Student: The target is a DUF600 domain-containing protein from Alteromonadales.

Target sequence: MTTNSQIPQQLGQYLYQQINGDWSKAMLVIDCQHDEVITCQAFYEKEADETQHPIAVSDHIIDLFKTLFDSAIQNQPENWQRAIFNLTRQGNFSIAFDKENNDENQ

Starting nanobody, numbered sequentially along its chain: EVQLVESGGGLVQAGGSLRLSCAASGSTFGFYNRRWYRQAPGKQRELVASINIFDITDYVDSVKGRFTISRDNAENTLYLQMNSLKPEDTAVYYCWDLDEFWGNKEYWGQGTQVTVSS

Predicted complex (target, then binder):
Amino acid sequence: MTTNSQIPQQLGQYLYQQINGDWSKAMLVIDCQHDEVITCQAFYEKEADETQHPIAVSDHIIDLFKTLFDSAIQNQPENWQRAIFNLTRQGNFSIAFDKENNDENQ
Amino acid sequence: EVQLVESGGGLVQAGGSLRLSCAASGSTFGFYNRRWYRQAPGKQRELVASINIFDITDYVDSVKGRFTISRDNAENTLYLQMNSLKPEDTAVYYCWDLDEFWGNKEYWGQGTQVTVSS
């Protein structure tokens, strides 16, 4: 079993399984500082409205997403502090990374 | 260096079967939105079958009930089982993978020839 094998699929299937009814988009967001998870939250949007609805995030999912986050840092070392897993109901997904910049106003 | 290598093509009589494989390597996180395309002589490349991250599949009408897309994520390999083959299925078959990490990059295999004789 290779490192990171099937992690994106496990994240996507978890989100899909947690949402009942109509929905258009889901997202899973992890925030890390100094190699520690600060928060991990998930939300979905219904097809007809843009209001975010929370999805419960299990410890297993947090561990998986953290593993993916750590592997991405090894692959492209930057000061990443956030990863965002975006998913549509049609099965399109993307994984993006952000640097949390609280000092940009100085 | 992502590499996609198709295999399993060949010459077969109408009514026969073939199983195509596409082995993927070099991806950090694997591929989950995966497709088979084909291109017959003198025609544009067309989508044949797709499978998404939810394992939901779709097919072009001309192959429904005869072709089955599947995958083995542990081996990062995509399959196309082709049954009840017809001469009009003659084409070069290509696998297509989307890497949604770092900006949605598409990858194509080199293709494998399928020839169905009447």

Tutor: Every structure and every effect on binding here comes from a computation, not an experiment.

Student: What does F54L do in the binder's CDR2?

Tutor: The modelled interaction gets stronger. Leucine lies against the target's Y16, L87 and G91, just as phenylalanine does, and the binder's neighbouring I53 gains contact with target P8. The smaller hydrophobic side chain may let the loop settle more comfortably. This becomes the working design.

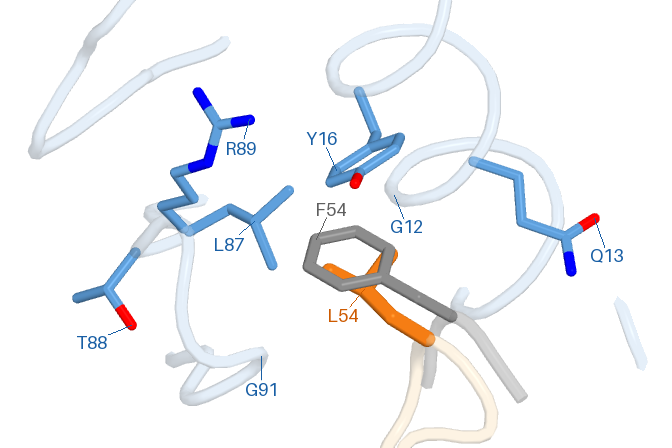
F54L near target Y16, L87 and G91, with the old side chain gray, the new one orange and target residues blue. Each close-up shows one of several predicted models, with close polar atoms joined by dashes; the discussion ignores those that don't recur across predictions.

Student: What about F101R, in CDR3?

Tutor: That design is far less likely to bind, by the model. F101 rests on the target's P8 and I95, while the arginine version has no reliable predicted placement. A charged group probably suits that nonpolar patch poorly.

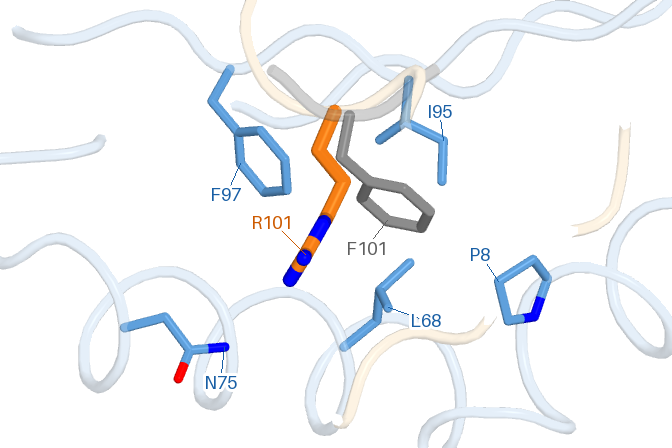
F101R with target P8, L68, I95 and F97.

Student: And the opposite charge, F101E?

Tutor: The modelled interaction gets weaker. Glutamate gives up the contacts with target P8 and I95 and finds no lasting replacement. Since both charges lose ground, the likely need here is a hydrophobic surface. The working design keeps F101.

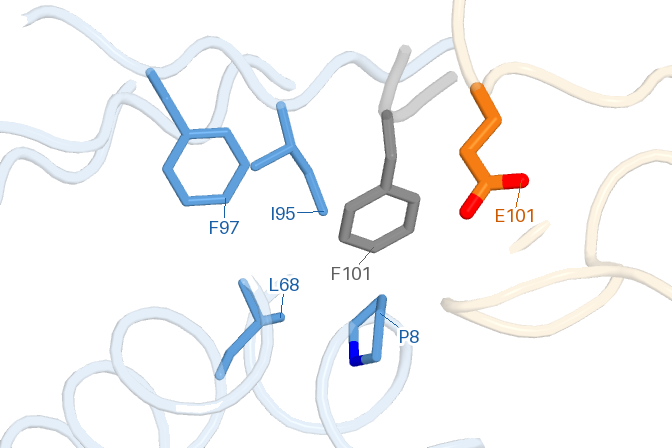
F101E beside target P8, L68 and I95.

Student: How does I53W fare?

Tutor: By the model, binding becomes much less likely. I53 fits among the target's P8, Q9, G91 and F93, and its backbone hydrogen-bonds to Q9. With tryptophan, the binder cannot be placed with confidence. The large double ring may crowd this site and displace that backbone.

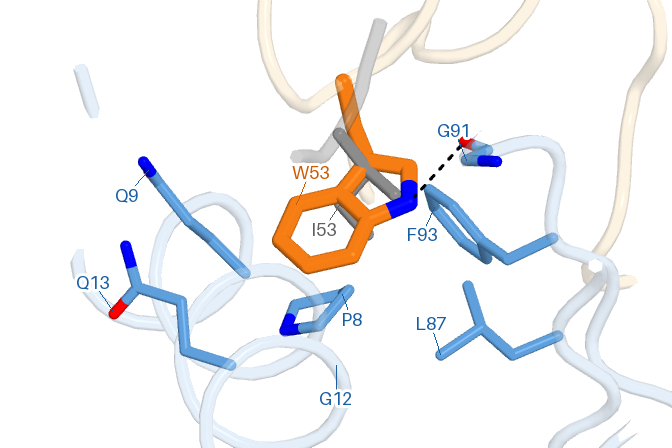
I53W among target P8, Q9, G91 and F93.

Student: What happens with N52L/W102K?

Tutor: The modelled interaction gets far weaker. In the working design, N52 hydrogen-bonds to the backbone of target Q90 and touches G91, while W102 lies on target Q76 and F97. No dependable complex emerges after the edits. Leucine's side chain cannot make that hydrogen bond, and lysine replaces a ring with a charge, but their effects cannot be separated.

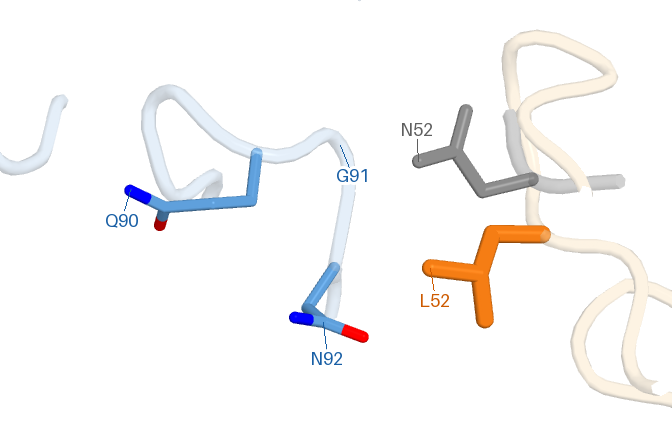
N52L beside target Q90, G91 and N92.

Student: And N52Y/I53V?

Tutor: This pair is also far less likely to bind, by the model, and its position on the target is uncertain. Tyrosine may be too bulky to reproduce asparagine's bond to target Q90, and valine offers less surface than isoleucine to target P8 and F93. Either edit, or both, could be responsible.

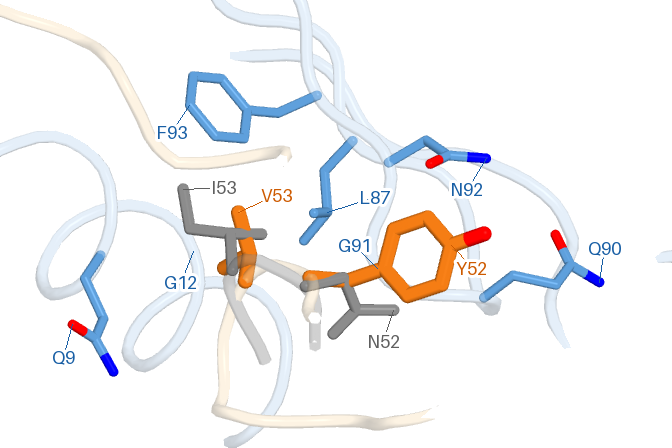
N52Y/I53V with target Q9, Q90, G91 and F93.

Student: What comes of L54R/D55H?

Tutor: A much weaker modelled interaction. The edits replace the leucine that meets target Y16, L87 and G91, along with the aspartate that hydrogen-bonds to target Q9. There is no trustworthy arrangement from which to read new contacts, and this design cannot show which edit matters more.

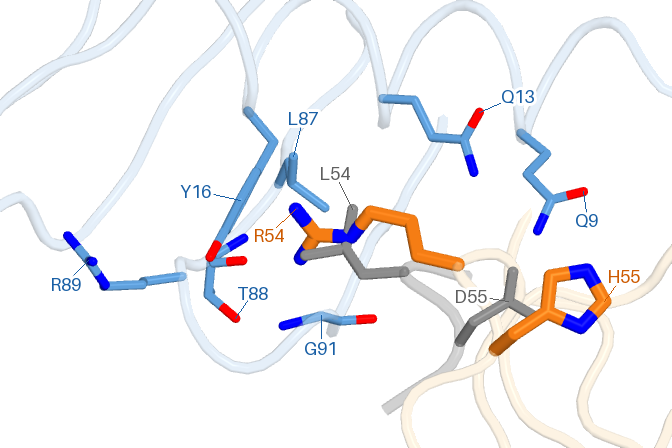
L54R/D55H laid onto the earlier design's pose, near target Q9, Y16, L87 and R89.

Student: What does N52Q do on its own?

Tutor: It makes binding far less likely, by the model, and leaves the complex poorly defined. Glutamine keeps the amide but adds a carbon to the chain. That suggests the hydrogen bond to the target's Q90 backbone, close against G91, depends on asparagine's short reach. Losing N52 could likewise account for both paired designs that replace it.

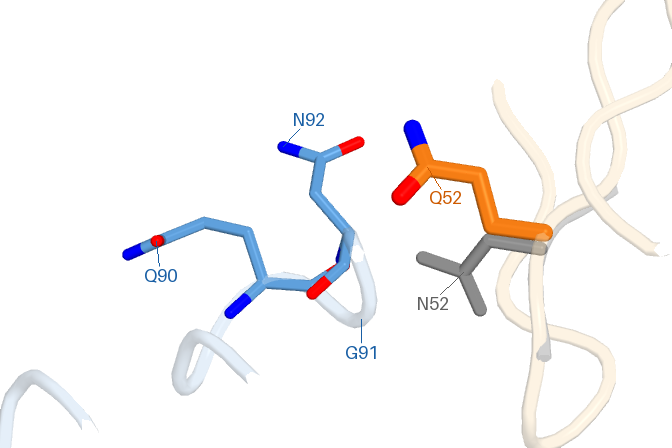
N52Q next to target Q90, G91 and N92.

Student: How about I53L/F101Y?

Tutor: The modelled interaction is about unchanged. L53 loses target G91 but keeps P8, Q9 and F93, including its backbone bond to Q9. Y101 retains target P8 and I95 and adds F93. Similar side chains seem tolerated, at least together, but the working design still carries only F54L.

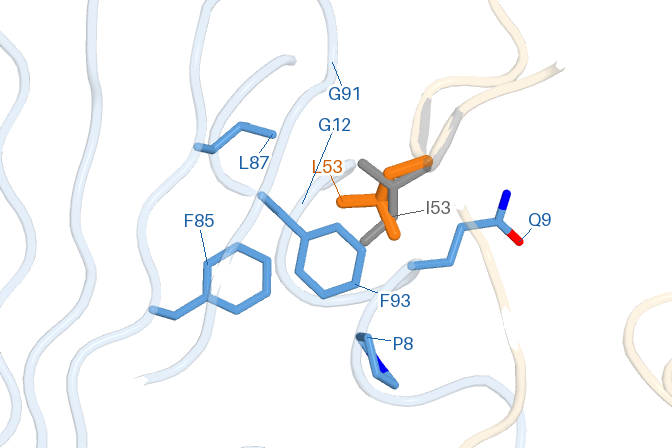
I53L among target P8, Q9, G91 and F93.

Student: What does F29T do in CDR1?

Tutor: The design is less likely to bind, by the model. F29 lies against L68, S71 and A72 on a target helix, whereas threonine only grazes target N4, S5 and P8. A hydrogen bond from binder T28 to target N75 also disappears. Threonine is probably too short and polar to cover that helix.

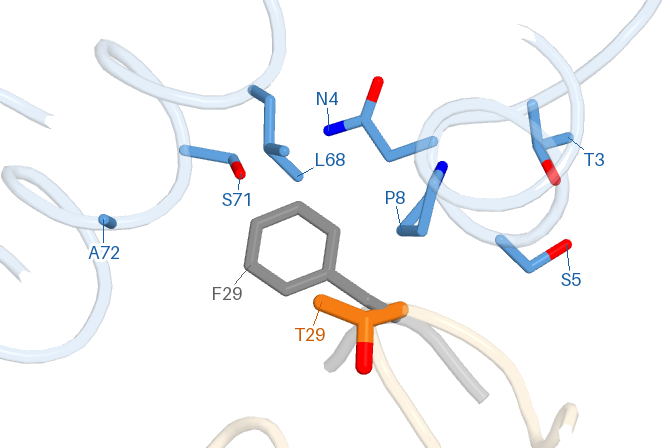
F29T with target N4, S5, P8, L68, S71 and A72.

Student: And F29L?

Tutor: Again the modelled interaction gets weaker. Leucine still reaches target L68 but loses S71 and A72. Hydrophobic character alone appears insufficient without the breadth of the ring, so F29 stays.

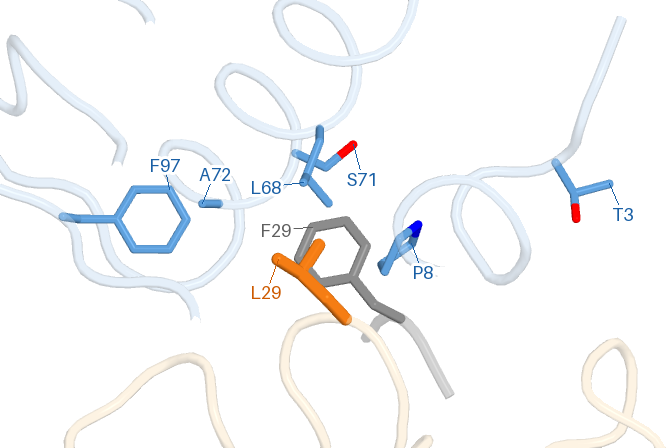
F29L beside target L68, S71 and A72.

Student: What is the result of I56F/W102F?

Tutor: By the model, this one is more likely to bind. I56 only brushes target R89 and Q90, while F56 settles against Y16 and Q90, plausibly extending the hydrophobic contact beside binder L54. F102 keeps tryptophan's contacts with target Q76 and F97 and adds A72. Neither edit can take the credit alone, and both join F54L in the working design.

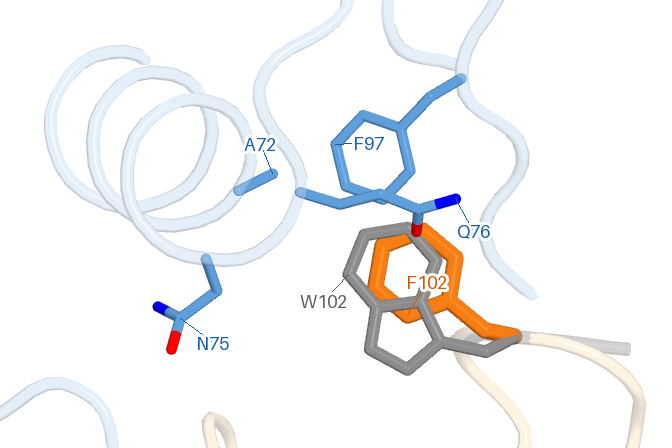
W102F near target A72, Q76 and F97.

Student: What about Y32W?

Tutor: It is about as likely to bind as the working design, by the model. Both rings meet target P8, Q9 and F93. Tryptophan adds target Q6 but lacks tyrosine's hydrogen bond to the S5 backbone, and binder T28 loses touch with target N75. The gains and losses may cancel, and Y32 is retained.

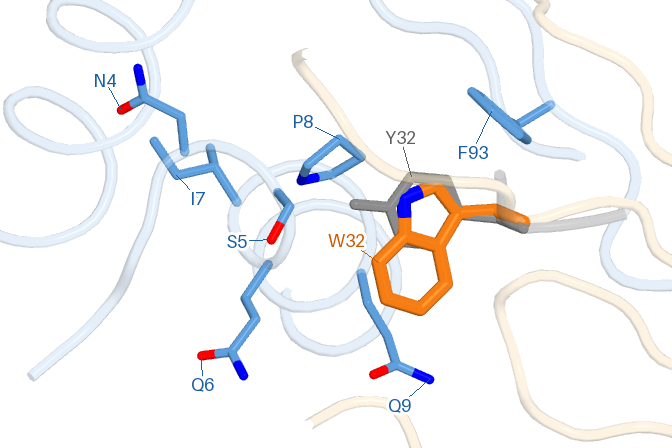
Y32W with target S5, Q6, P8, Q9 and F93.

Student: How does F101L/F102L turn out?

Tutor: The modelled interaction gets weaker. In the working design, F101 spans target P8, L68, F93 and I95, of which leucine keeps only P8 and I95. L102 just skims target Q76, losing A72 and F97. Binder Y32 gains a hydrogen bond to the target's Q6 backbone, apparently too little to compensate. The cost cannot be split between the edits, and neither is kept.

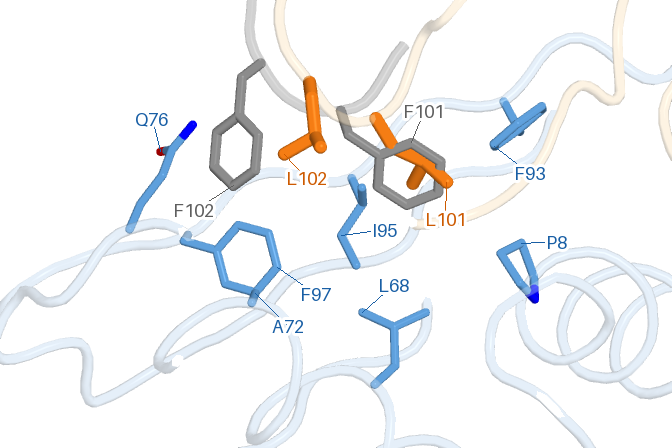
F101L/F102L with target P8, L68, Q76, F93, I95 and F97.

Student: And F102D?

Tutor: The modelled interaction gets stronger. Phenylalanine touches target A72, Q76 and F97, while aspartate makes no persistent contact at all. The contacts do not explain the gain, though they suggest this ring is dispensable. The working design now carries F54L, I56F and D102.

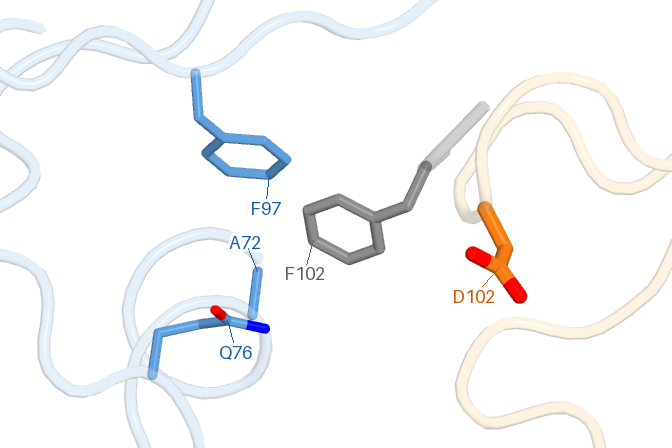
F102D near target A72, Q76 and F97.

Student: What does F29S do?

Tutor: Binding is much less likely, by the model. The ring's contacts with target N4, L68, S71 and A72 give way to faint ones with T3 and S5, although binder Y32 gains some contact with target S5. As with threonine and leucine, the likely problem is lost coverage of the helix, and serine is the smallest of the three.

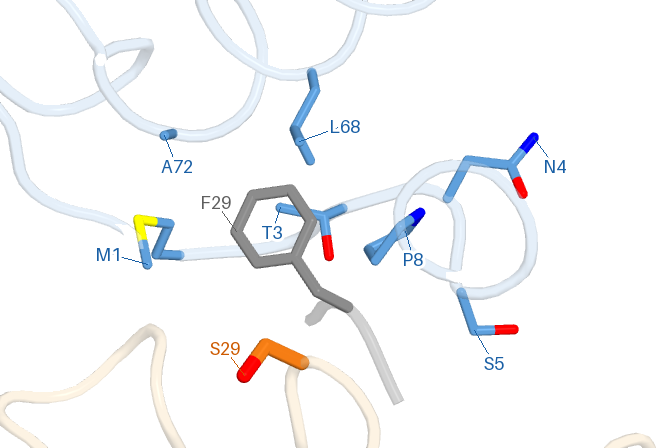
F29S with target T3, S5, L68 and A72.

Student: What if L54F restores the starting residue?

Tutor: The modelled interaction gets weaker. Phenylalanine keeps target Y16, L87 and G91 and even adds G12 and W23, but binder F56 loses target Q90. Touching more residues need not mean a better fit: the larger ring may shift the rest of the loop.

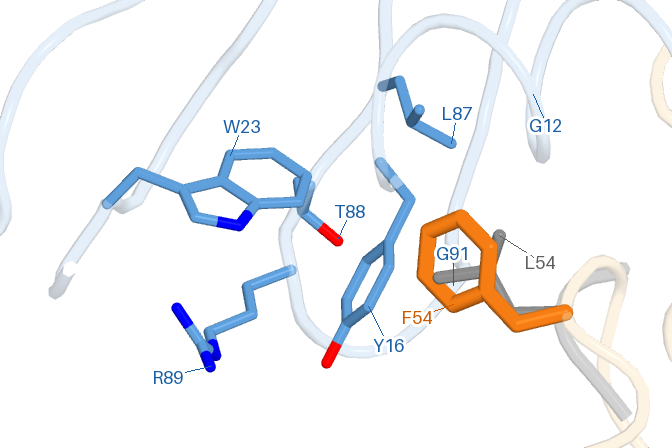
L54F among target G12, Y16, W23, L87 and G91.

Student: And the combination L54F/F101L?

Tutor: That is far less likely to bind, by the model. F54 adds target G12, W23 and R89, but F56 again loses target Q90, and L101 loses target L68. Elsewhere, binder F29 gains target P8, and binder Y32 and N33 gain hydrogen bonds to the target backbone at Q6 and G91. The drop still exceeds that of L54F alone, which suggests the ring at binder position 101 matters in its own right.

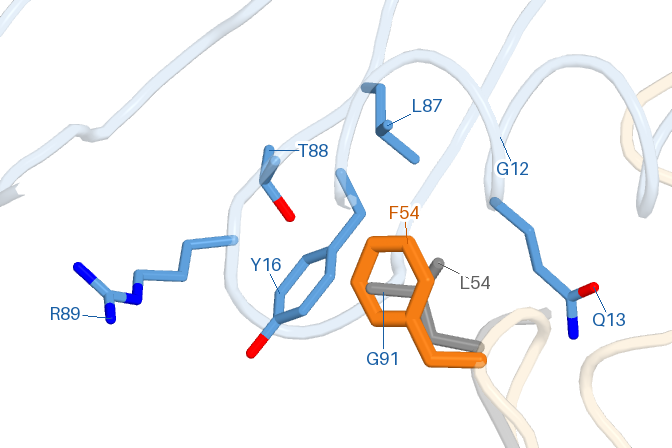
L54F beside target G12, Y16, L87, R89 and G91.

Student: What about L54R by itself?

Tutor: The modelled interaction gets far weaker. Arginine keeps target Y16 and hydrogen-bonds to the R89 backbone, but it leaves L87 and G91 and brings its positive charge close to that of R89. Binder D55 also loses its bond to target Q9, and F56 comes away from target Y16. Charge repulsion and lost hydrophobic contact probably both contribute, and L54 stays.

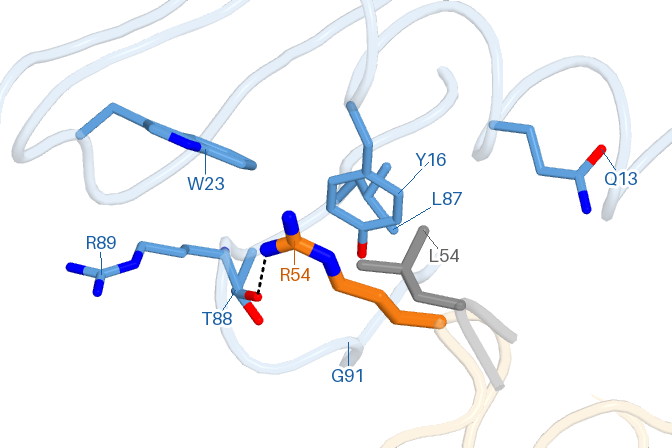
L54R near target Y16, L87, R89 and G91.

Student: Which design comes out best overall?

Tutor: The one carrying F54L/I56F/W102D relative to the start. By the model, it is far more likely to bind than the starting nanobody, and its interface is predicted with confidence.

Final sequence: EVQLVESGGGLVQAGGSLRLSCAASGSTFGFYNRRWYRQAPGKQRELVASINILDFTDYVDSVKGRFTISRDNAENTLYLQMNSLKPEDTAVYYCWDLDEFDGNKEYWGQGTQVTVSS

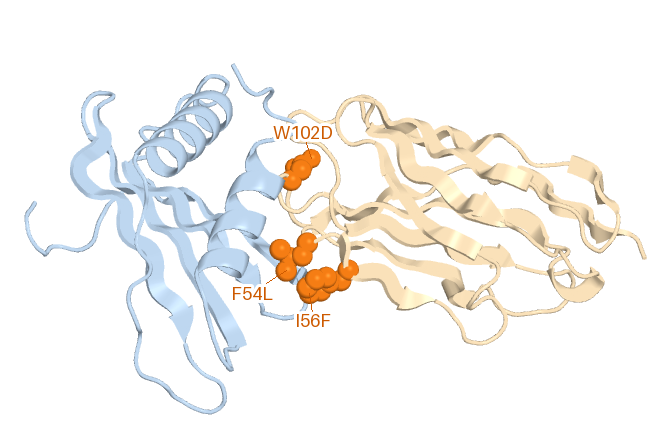
The whole final complex, with the target pale blue, the binder pale orange and the side chains of F54L/I56F/W102D as orange spheres.

Student: So what does this target want from a binder?

Tutor: The predictions favor a closely fitted CDR2 supported by aromatic rings from the other loops. In CDR2, that means a short asparagine at 52 for the target's Q90 backbone, isoleucine or perhaps leucine at 53 against target P8, Q9 and F93, and leucine at 54 against target Y16, L87 and G91. Binder D55 hydrogen-bonds to target Q9, and F56 covers target Y16 and Q90, though neither position is edited alone.

Beyond CDR2, they favor phenylalanine at binder position 29 across target L68, S71 and A72, an aromatic at 101 over target P8, F93 and I95, and either tyrosine or tryptophan at 32. Position 102 needs no ring, and aspartate is preferred there to phenylalanine. The things to avoid are smaller side chains at 29, replacing N52, tryptophan at 53, extra bulk or a positive charge at 54, and either charge at 101.